Fitting a nanobody to ENPP4

The target is human ENPP4, an enzyme of the ectonucleotide pyrophosphatase/phosphodiesterase family. The site is a patch of helices, strand and loops where acidic, basic and aromatic side chains lie close together.

Target sequence: LPPKLLLVSFDGFRADYLKNYEFPHLQNFIKEGVLVEHVKNVFITKTFPNHYSIVTGLYEESHGIVANSMYDAVTKKHFSDSNDKDPFWWNEAVPIWVTNQLQENRSSAAAMWPGTDVPIHDTISSYFMNYNSSVSFEERLNNITMWLNNSNPPVTFATLYWEEPDASGHKYGPEDKENMSRVLKKIDDLIGDLVQRLKMLGLWENLNVIITSDHGMTQCSQDRLINLDSCIDHSYYTLIDLSPVAAILPKINRTEVYNKLKNCSPHMNVYLKEDIPNRFYYQHNDRIQPIILVADEGWTIVLNESSQKLGDHGYDNSLPSMHPFLAAHGPAFHKGYKHSTINIVDIYPMMCHILGLKPHPNNGTFGHTKCLLVDQWCI

Starting nanobody: QVQLVESGGGLVQPGGSLRLSCVASGFTFSAYDWTAIGWFRQAPGKEREGLSDIHGRSYSDTSYSDSVKGRFTISRDNAKNTVYLQMNSLKPEDTAVYYCAAGEYVVTSDEWTYDYWGQGTQVTVSS

Structure prediction before any mutation:
Amino acid sequence: LPPKLLLVSFDGFRADYLKNYEFPHLQNFIKEGVLVEHVKNVFITKTFPNHYSIVTGLYEESHGIVANSMYDAVTKKHFSDSNDKDPFWWNEAVPIWVTNQLQENRSSAAAMWPGTDVPIHDTISSYFMNYNSSVSFEERLNNITMWLNNSNPPVTFATLYWEEPDASGHKYGPEDKENMSRVLKKIDDLIGDLVQRLKMLGLWENLNVIITSDHGMTQCSQDRLINLDSCIDHSYYTLIDLSPVAAILPKINRTEVYNKLKNCSPHMNVYLKEDIPNRFYYQHNDRIQPIILVADEGWTIVLNESSQKLGDHGYDNSLPSMHPFLAAHGPAFHKGYKHSTINIVDIYPMMCHILGLKPHPNNGTFGHTKCLLVDQWCI
Amino acid sequence: QVQLVESGGGLVQPGGSLRLSCVASGFTFSAYDWTAIGWFRQAPGKEREGLSDIHGRSYSDTSYSDSVKGRFTISRDNAKNTVYLQMNSLKPEDTAVYYCAAGEYVVTSDEWTYDYWGQGTQVTVSS
């Protein structure tokens, strides 16, 4: 039988939390496995795009989930809380759980990972939960472990998603040591529960487990606001997304809208779509709007109001504060190995290798992760 | 559906104390990790101000605005589906209509939003 893989995401887990807070359970996991200290994620550094990049190995422009809020001008469709299940949005790529379960004698399971409750290319995860934030981590874990242990055909690829520390990072900011320490301790306890459950069910020795995240978090402040209404009347554009990367659909001539915005703040870069820096790989998709505004780290684009966020993400993916980590344990991985950096798109070809799957064309580089794996020559 | 009912407002002298209650119905707030109950106030001629909130399933995660930290304490009684605001050392500038609200964390918007509001209870601090 092929190897089994569980992919776990704790949303908004900034890489340097590992150095700045105590994680006895996660550190034991790492000591017996591997750590990648920084994962360079994709721009924009938002939840839906980066979760899809992990499972497709593609930049956002290539997989089509370019933000948490999107508009497609050809179809007039809006991507939102009420319309994020339309396969239209997700069909520009093939995620690994689809490829996995189309193999003979394999199935896939999912507990809340973005996109796993959507039929993508007419294929939905073999076992899944409809997204519902009210479902506890324990229930998500119970379902995943039940499916890993009792399914026919066997579940060989499973995903598990949890909303922390992202929710608390937005609420408190990453600099709130007291509140973030409490939140991160709870997450470490959940990791301990995960490992203990896998051991008790006899899954631990033969299951590969990746614990990672989609992005980090940076501190925001009421002293760092960019008031968009001070620069341009909203009658001139449709706002598709606001902060920290605003997506602007002009209602009048694009050059006129650009000229009104370009000097709005020294803490914001204004890009025509064709001028977006090449290093972002964020240009070649119709869902990317004609003008984007990119705030400097820790700055918040607002309309006529204050922001309640004390932490945010979505900024330039070169910022260390936007980077998550990756830890892994299992028969495919070395024990006690640390690696400095990979790209988030590199995770996909590594997972395909572990599972014996042929990767679809992607932006990842297998060579970047081969030193994590016991079956590879690491020079 | 979801209802929030405040009580415990009234007239109090400066330096006094009041305890506000917010009874929730239509859901059990302690069954959810990401549902918060918050207290807000609005004085005449001023914008509504967030004061404190509480969320979490098993443990209470609380927050306070700087204007009330140290004087106000938020707590809850899960068996009664009730959230309290203990207000001590009251000042005339605390005079306002006090509201409780229920909100949730929404992953797609990266925001805590408060969508359900009580009717408010008047607190007046004067000699």

All structures and binding effects here come from computer modelling, not measurement. Each variant is built on the current lead and compared with it. Residues are numbered sequentially along each chain, not by an antibody scheme.

What does Y105R do to the starting design? Tyr105, in the nanobody's CDR3 loop, hydrogen-bonds to the target's Asp166 and rests against Ala167 and His170.

Result: The mutation is predicted to impair binding severely. No reliable pose emerges, so the new contacts are unknown. Arginine might seem a natural partner for aspartate, but it probably cannot replace the fit of a flat ring.

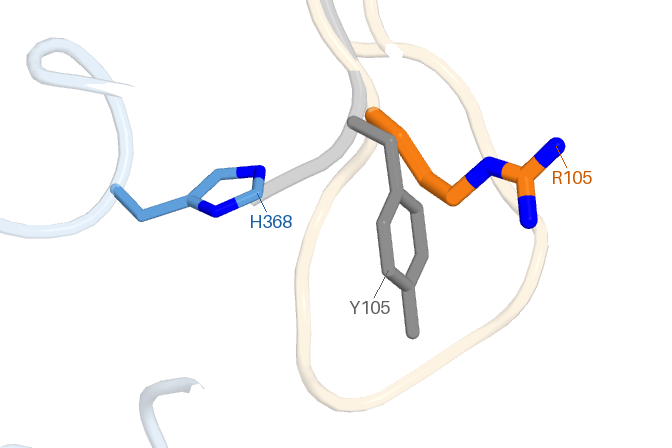
Y105R near target His368, with the old binder laid onto the new pose (old side chain gray, new orange, target residues blue). Here and below, any dashes link polar atoms that lie close in one sampled model; the text follows the consensus of the predictions, so the two can differ.

What about W34F in CDR1? Trp34 hydrogen-bonds to the backbone of the target's Ser133 and packs against that residue, Trp162, Glu163, Glu164 and Ala167.

Result: Predicted binding improves greatly, and this variant becomes the current lead. Phe34 touches the same five residues without the hydrogen bond. Elsewhere, the binder's Val107 reaches target Thr47, while its Arg57 lets go of Ser134 and Ser136. The smaller ring may simply sit more comfortably here.

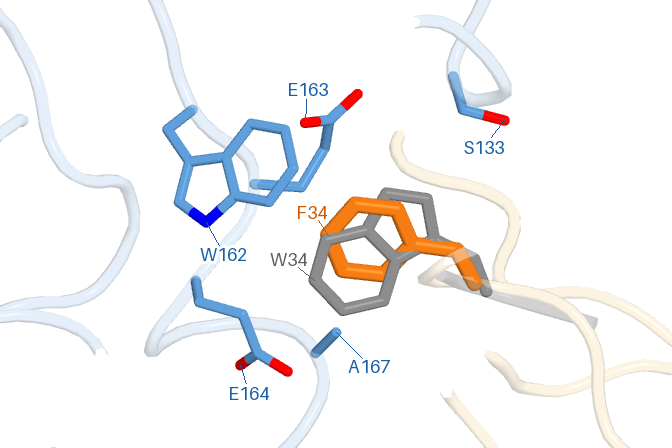
W34F among target Ser133, Trp162, Glu163, Glu164 and Ala167.

How do T62V and Y105K fare together? Thr62 in CDR2 only grazes the target's Tyr172, Asn179 and Arg182, while Tyr105 engages Asp166, Ala167 and His170.

Result: The pair is predicted to impair binding sharply, leaving no trustworthy pose. The two effects cannot be separated, though the outcome echoes the earlier exchange of Tyr105 for a flexible, positive side chain.

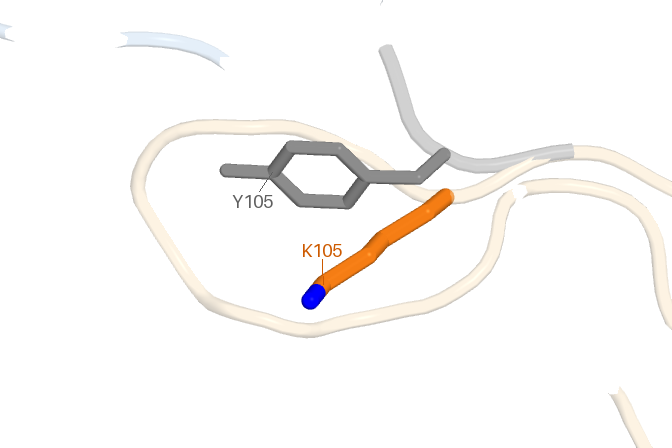
Y105K, with the old binder laid onto the new pose and no target residue close enough to draw.

What happens with F34N and H55R? Phe34 lies against the target patch around Trp162, and His55 in CDR2 leans on Lys171 and Tyr172.

Result: Predicted binding is about unchanged, so the current lead stays. Asn34 packs less widely but hydrogen-bonds to target Glu163 and the Ser133 backbone. Arg55 forms a salt bridge with Glu164 and a hydrogen bond to Ser168, while the binder's Asp61 loses its bridge to Arg182. The gains and losses plausibly cancel.

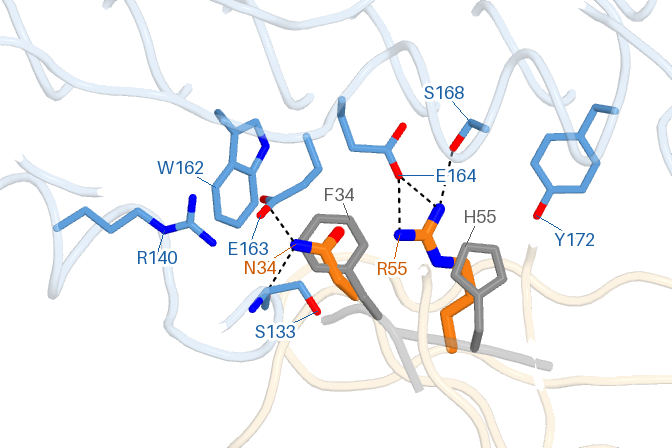
F34N and H55R with target residues including Ser133, Glu163, Glu164 and Ser168.

What do D33M and D110Q do? Asp33 in CDR1 rests on target Trp162. Asp110 in CDR3 forms a salt bridge with target Lys46 and hydrogen-bonds to His170 and His313, close to the like charges of Asp166 and Asp312.

Result: Binding is predicted to be badly impaired, with no dependable pose. Removing the charge that pairs with Lys46 is a plausible cause, but D33M may contribute.

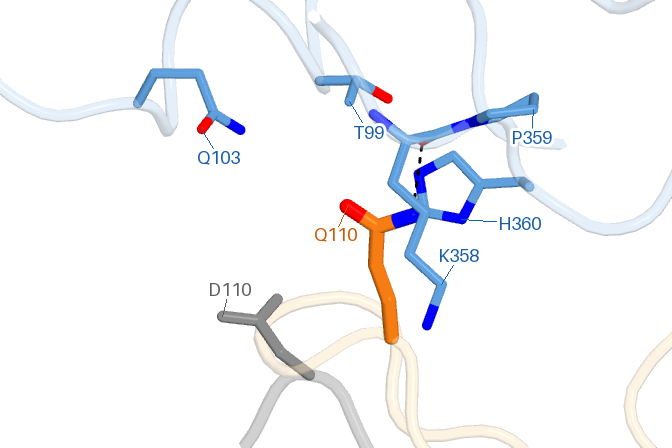
D110Q near target Thr99, Gln103, Lys358, Pro359 and His360, with the old binder laid onto the new pose.

And H55Y with D61Y? His55 touches the target's Lys171 and Tyr172, and Asp61, also in CDR2, makes salt bridges with Arg182 and Lys186.

Result: Together they are predicted to improve binding greatly, and both join W34F in the current lead. Tyr55 hydrogen-bonds to target Glu164 and Ser168 and lies against Lys171. Tyr61 trades the salt bridges for packing against Arg182 and Val183. Covering a helix surface with a ring may be worth more than exposed charge pairs, though neither mutation can be credited alone.

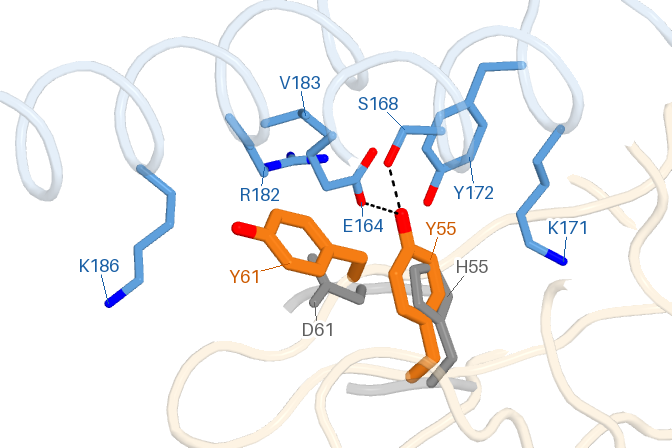
H55Y and D61Y with target Glu164, Ser168, Lys171, Tyr172, Arg182, Val183 and Lys186.

How does W112Y fare? Trp112 in CDR3 hydrogen-bonds to the backbone of target Ala167 and lies against Ala167 and Lys171.

Result: It is predicted to impair binding severely, and the pose becomes uncertain. Tyrosine probably cannot reproduce both the breadth of tryptophan's ring and the placement of its hydrogen bond.

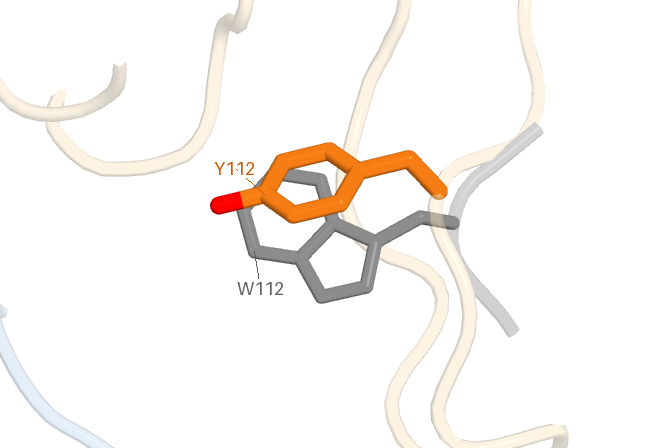
W112Y, with the old binder laid onto the new pose and no target residue close enough to draw.

What about Y59W in CDR2? Tyr59 only brushes the target's Arg182.

Result: Predicted binding is probably impaired, and the current lead stays. Trp59 rests on target Lys186, while several contacts elsewhere come and go. They offer no clear explanation.

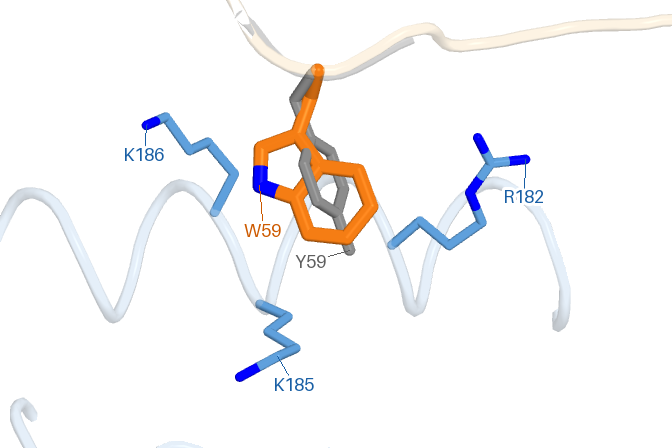
Y59W beside target Arg182, Lys185 and Lys186.

What does W112D do? The binder's Trp112 spans target Ala167 and Lys171, bonding to the former's backbone.

Result: Modelled binding is heavily impaired, with no reliable pose. Aspartate might have paired with Lys171, but that prospect apparently cannot make up for losing the ring.

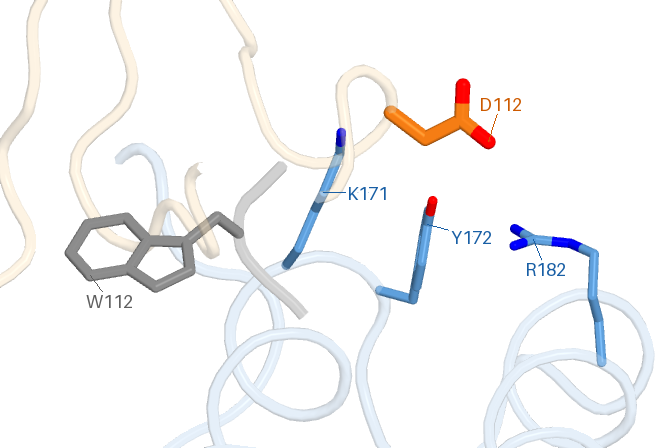
W112D near target Lys171, Tyr172 and Arg182, with the old binder laid onto the new pose.

And Y59E? The binder's Tyr59 still makes only glancing contact with target Arg182.

Result: The mutation is predicted to improve binding and joins the current lead. Glu59 lies against target Lys186 and forms a salt bridge with it. A negative charge likely suits this basic edge of the helix better than either aromatic ring.

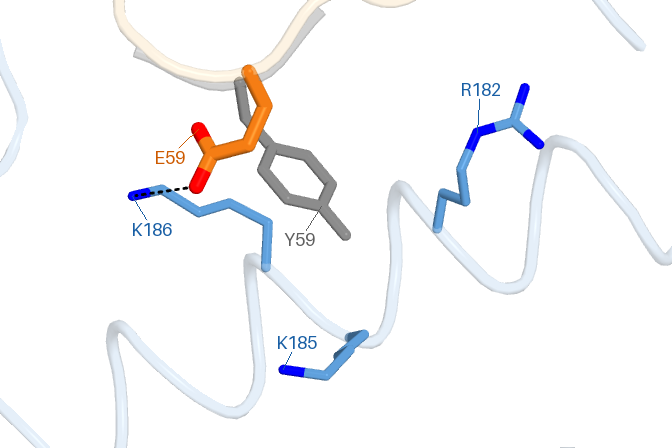
Y59E beside target Arg182, Lys185 and Lys186.

What happens with W112E? In the current lead, Trp112 retains its contacts with target Ala167 and Lys171.

Result: Binding is predicted to be greatly impaired, and no credible pose emerges. Glutamate reaches further than aspartate, but probably shares its problem: it offers neither a broad face nor a hydrogen-bond donor.

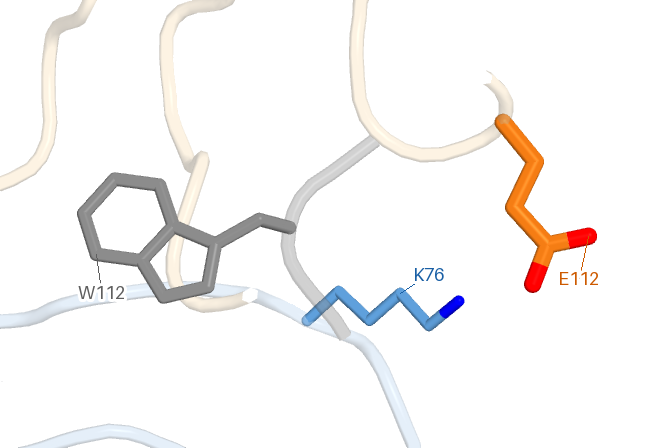
W112E near target Lys76, with the old binder laid onto the new pose.

How do Y55Q and T108V fare? Tyr55 hydrogen-bonds to target Ser168 and leans on Lys171 and Tyr172. Thr108 in CDR3 touches target Phe48.

Result: The pair is predicted to impair binding sharply. Gln55 hydrogen-bonds to Tyr172 but loses the ring's packing, and the binder's Trp112 no longer packs against target Ala167. Val108 adds contacts with target Asn68 and Asp81. The lost tyrosine seems the likelier cause, though neither mutation is tested alone.

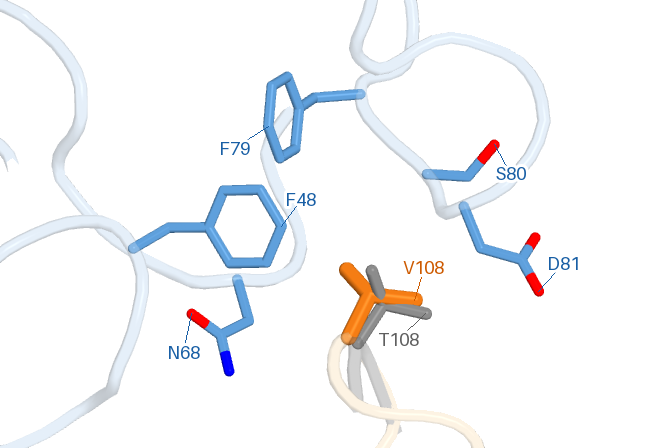
T108V among target Phe48, Asn68, Phe79, Ser80 and Asp81.

What about T108K? The binder's Thr108 sits against target Phe48.

Result: Predicted binding is essentially unchanged, so Thr108 stays. Lys108 touches target Phe48, Asn68, Phe79 and Ser80, adding hydrogen bonds and a salt bridge to Asp84. The cost of immobilizing a long lysine and stripping away its water may offset these gains.

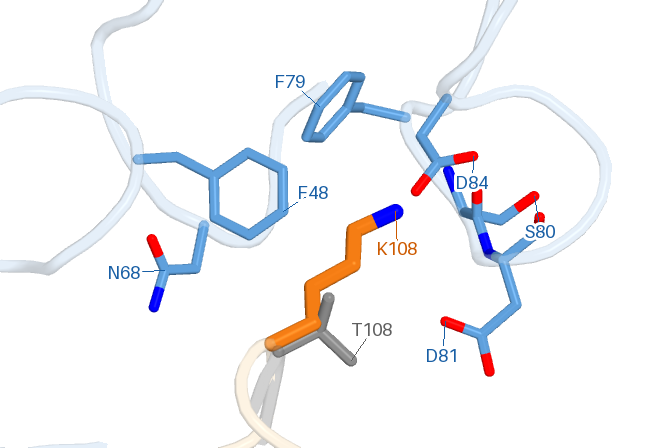
T108K among target Phe48, Asn68, Phe79, Ser80, Asp81 and Asp84.

What do D110L and W112F do together? The binder's Asp110 bonds to target Lys46, His170 and His313, while its Trp112 engages Ala167 and Lys171.

Result: They are predicted to impair binding severely. Leu110 touches the same three partners without the salt bridge or hydrogen bonds, and Phe112 keeps only Lys171. Hydrophobic contact apparently cannot replace those polar bonds, though each mutation's share is unknown.

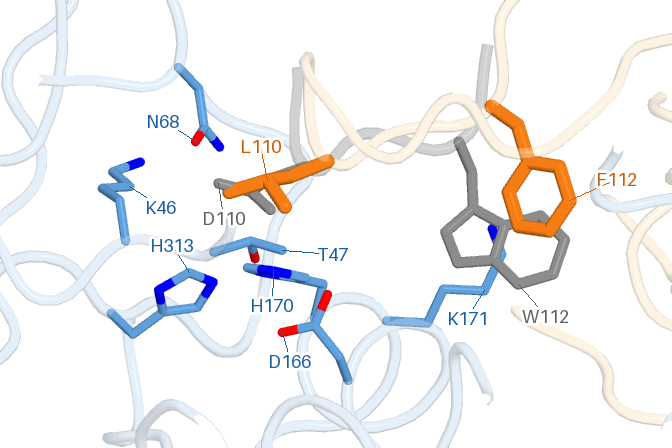
D110L and W112F with target residues including Lys46, His170, Lys171 and His313.

The best design carries W34F, H55Y, Y59E and D61Y, and is predicted to bind far better than the start.

Final nanobody: QVQLVESGGGLVQPGGSLRLSCVASGFTFSAYDFTAIGWFRQAPGKEREGLSDIYGRSESYTSYSDSVKGRFTISRDNAKNTVYLQMNSLKPEDTAVYYCAAGEYVVTSDEWTYDYWGQGTQVTVSS

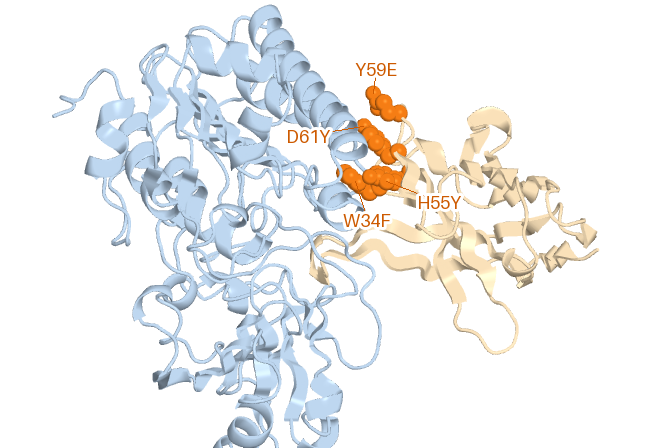
The final complex, with the target pale blue, the binder pale orange and side chains that differ from the start as orange spheres.

The predictions favor a binder that holds the target helix from Asp166 to Tyr172 with aromatic side chains: phenylalanine rather than tryptophan at 34, tyrosine at 105 and tryptophan at 112. They also favor tyrosines at 55 and 61, introduced as a pair, and glutamate at 59 facing target Lys186. Aspartate at 110 looks worth keeping for its bonds to the target's Lys46 and histidines, although it is only ever changed alongside another residue.

They argue against positive side chains at 105, smaller rings or acids at 112, and probably extra bulk at 59. Position 108 accepts lysine without predicted benefit, a reminder that more contacts need not make a better design.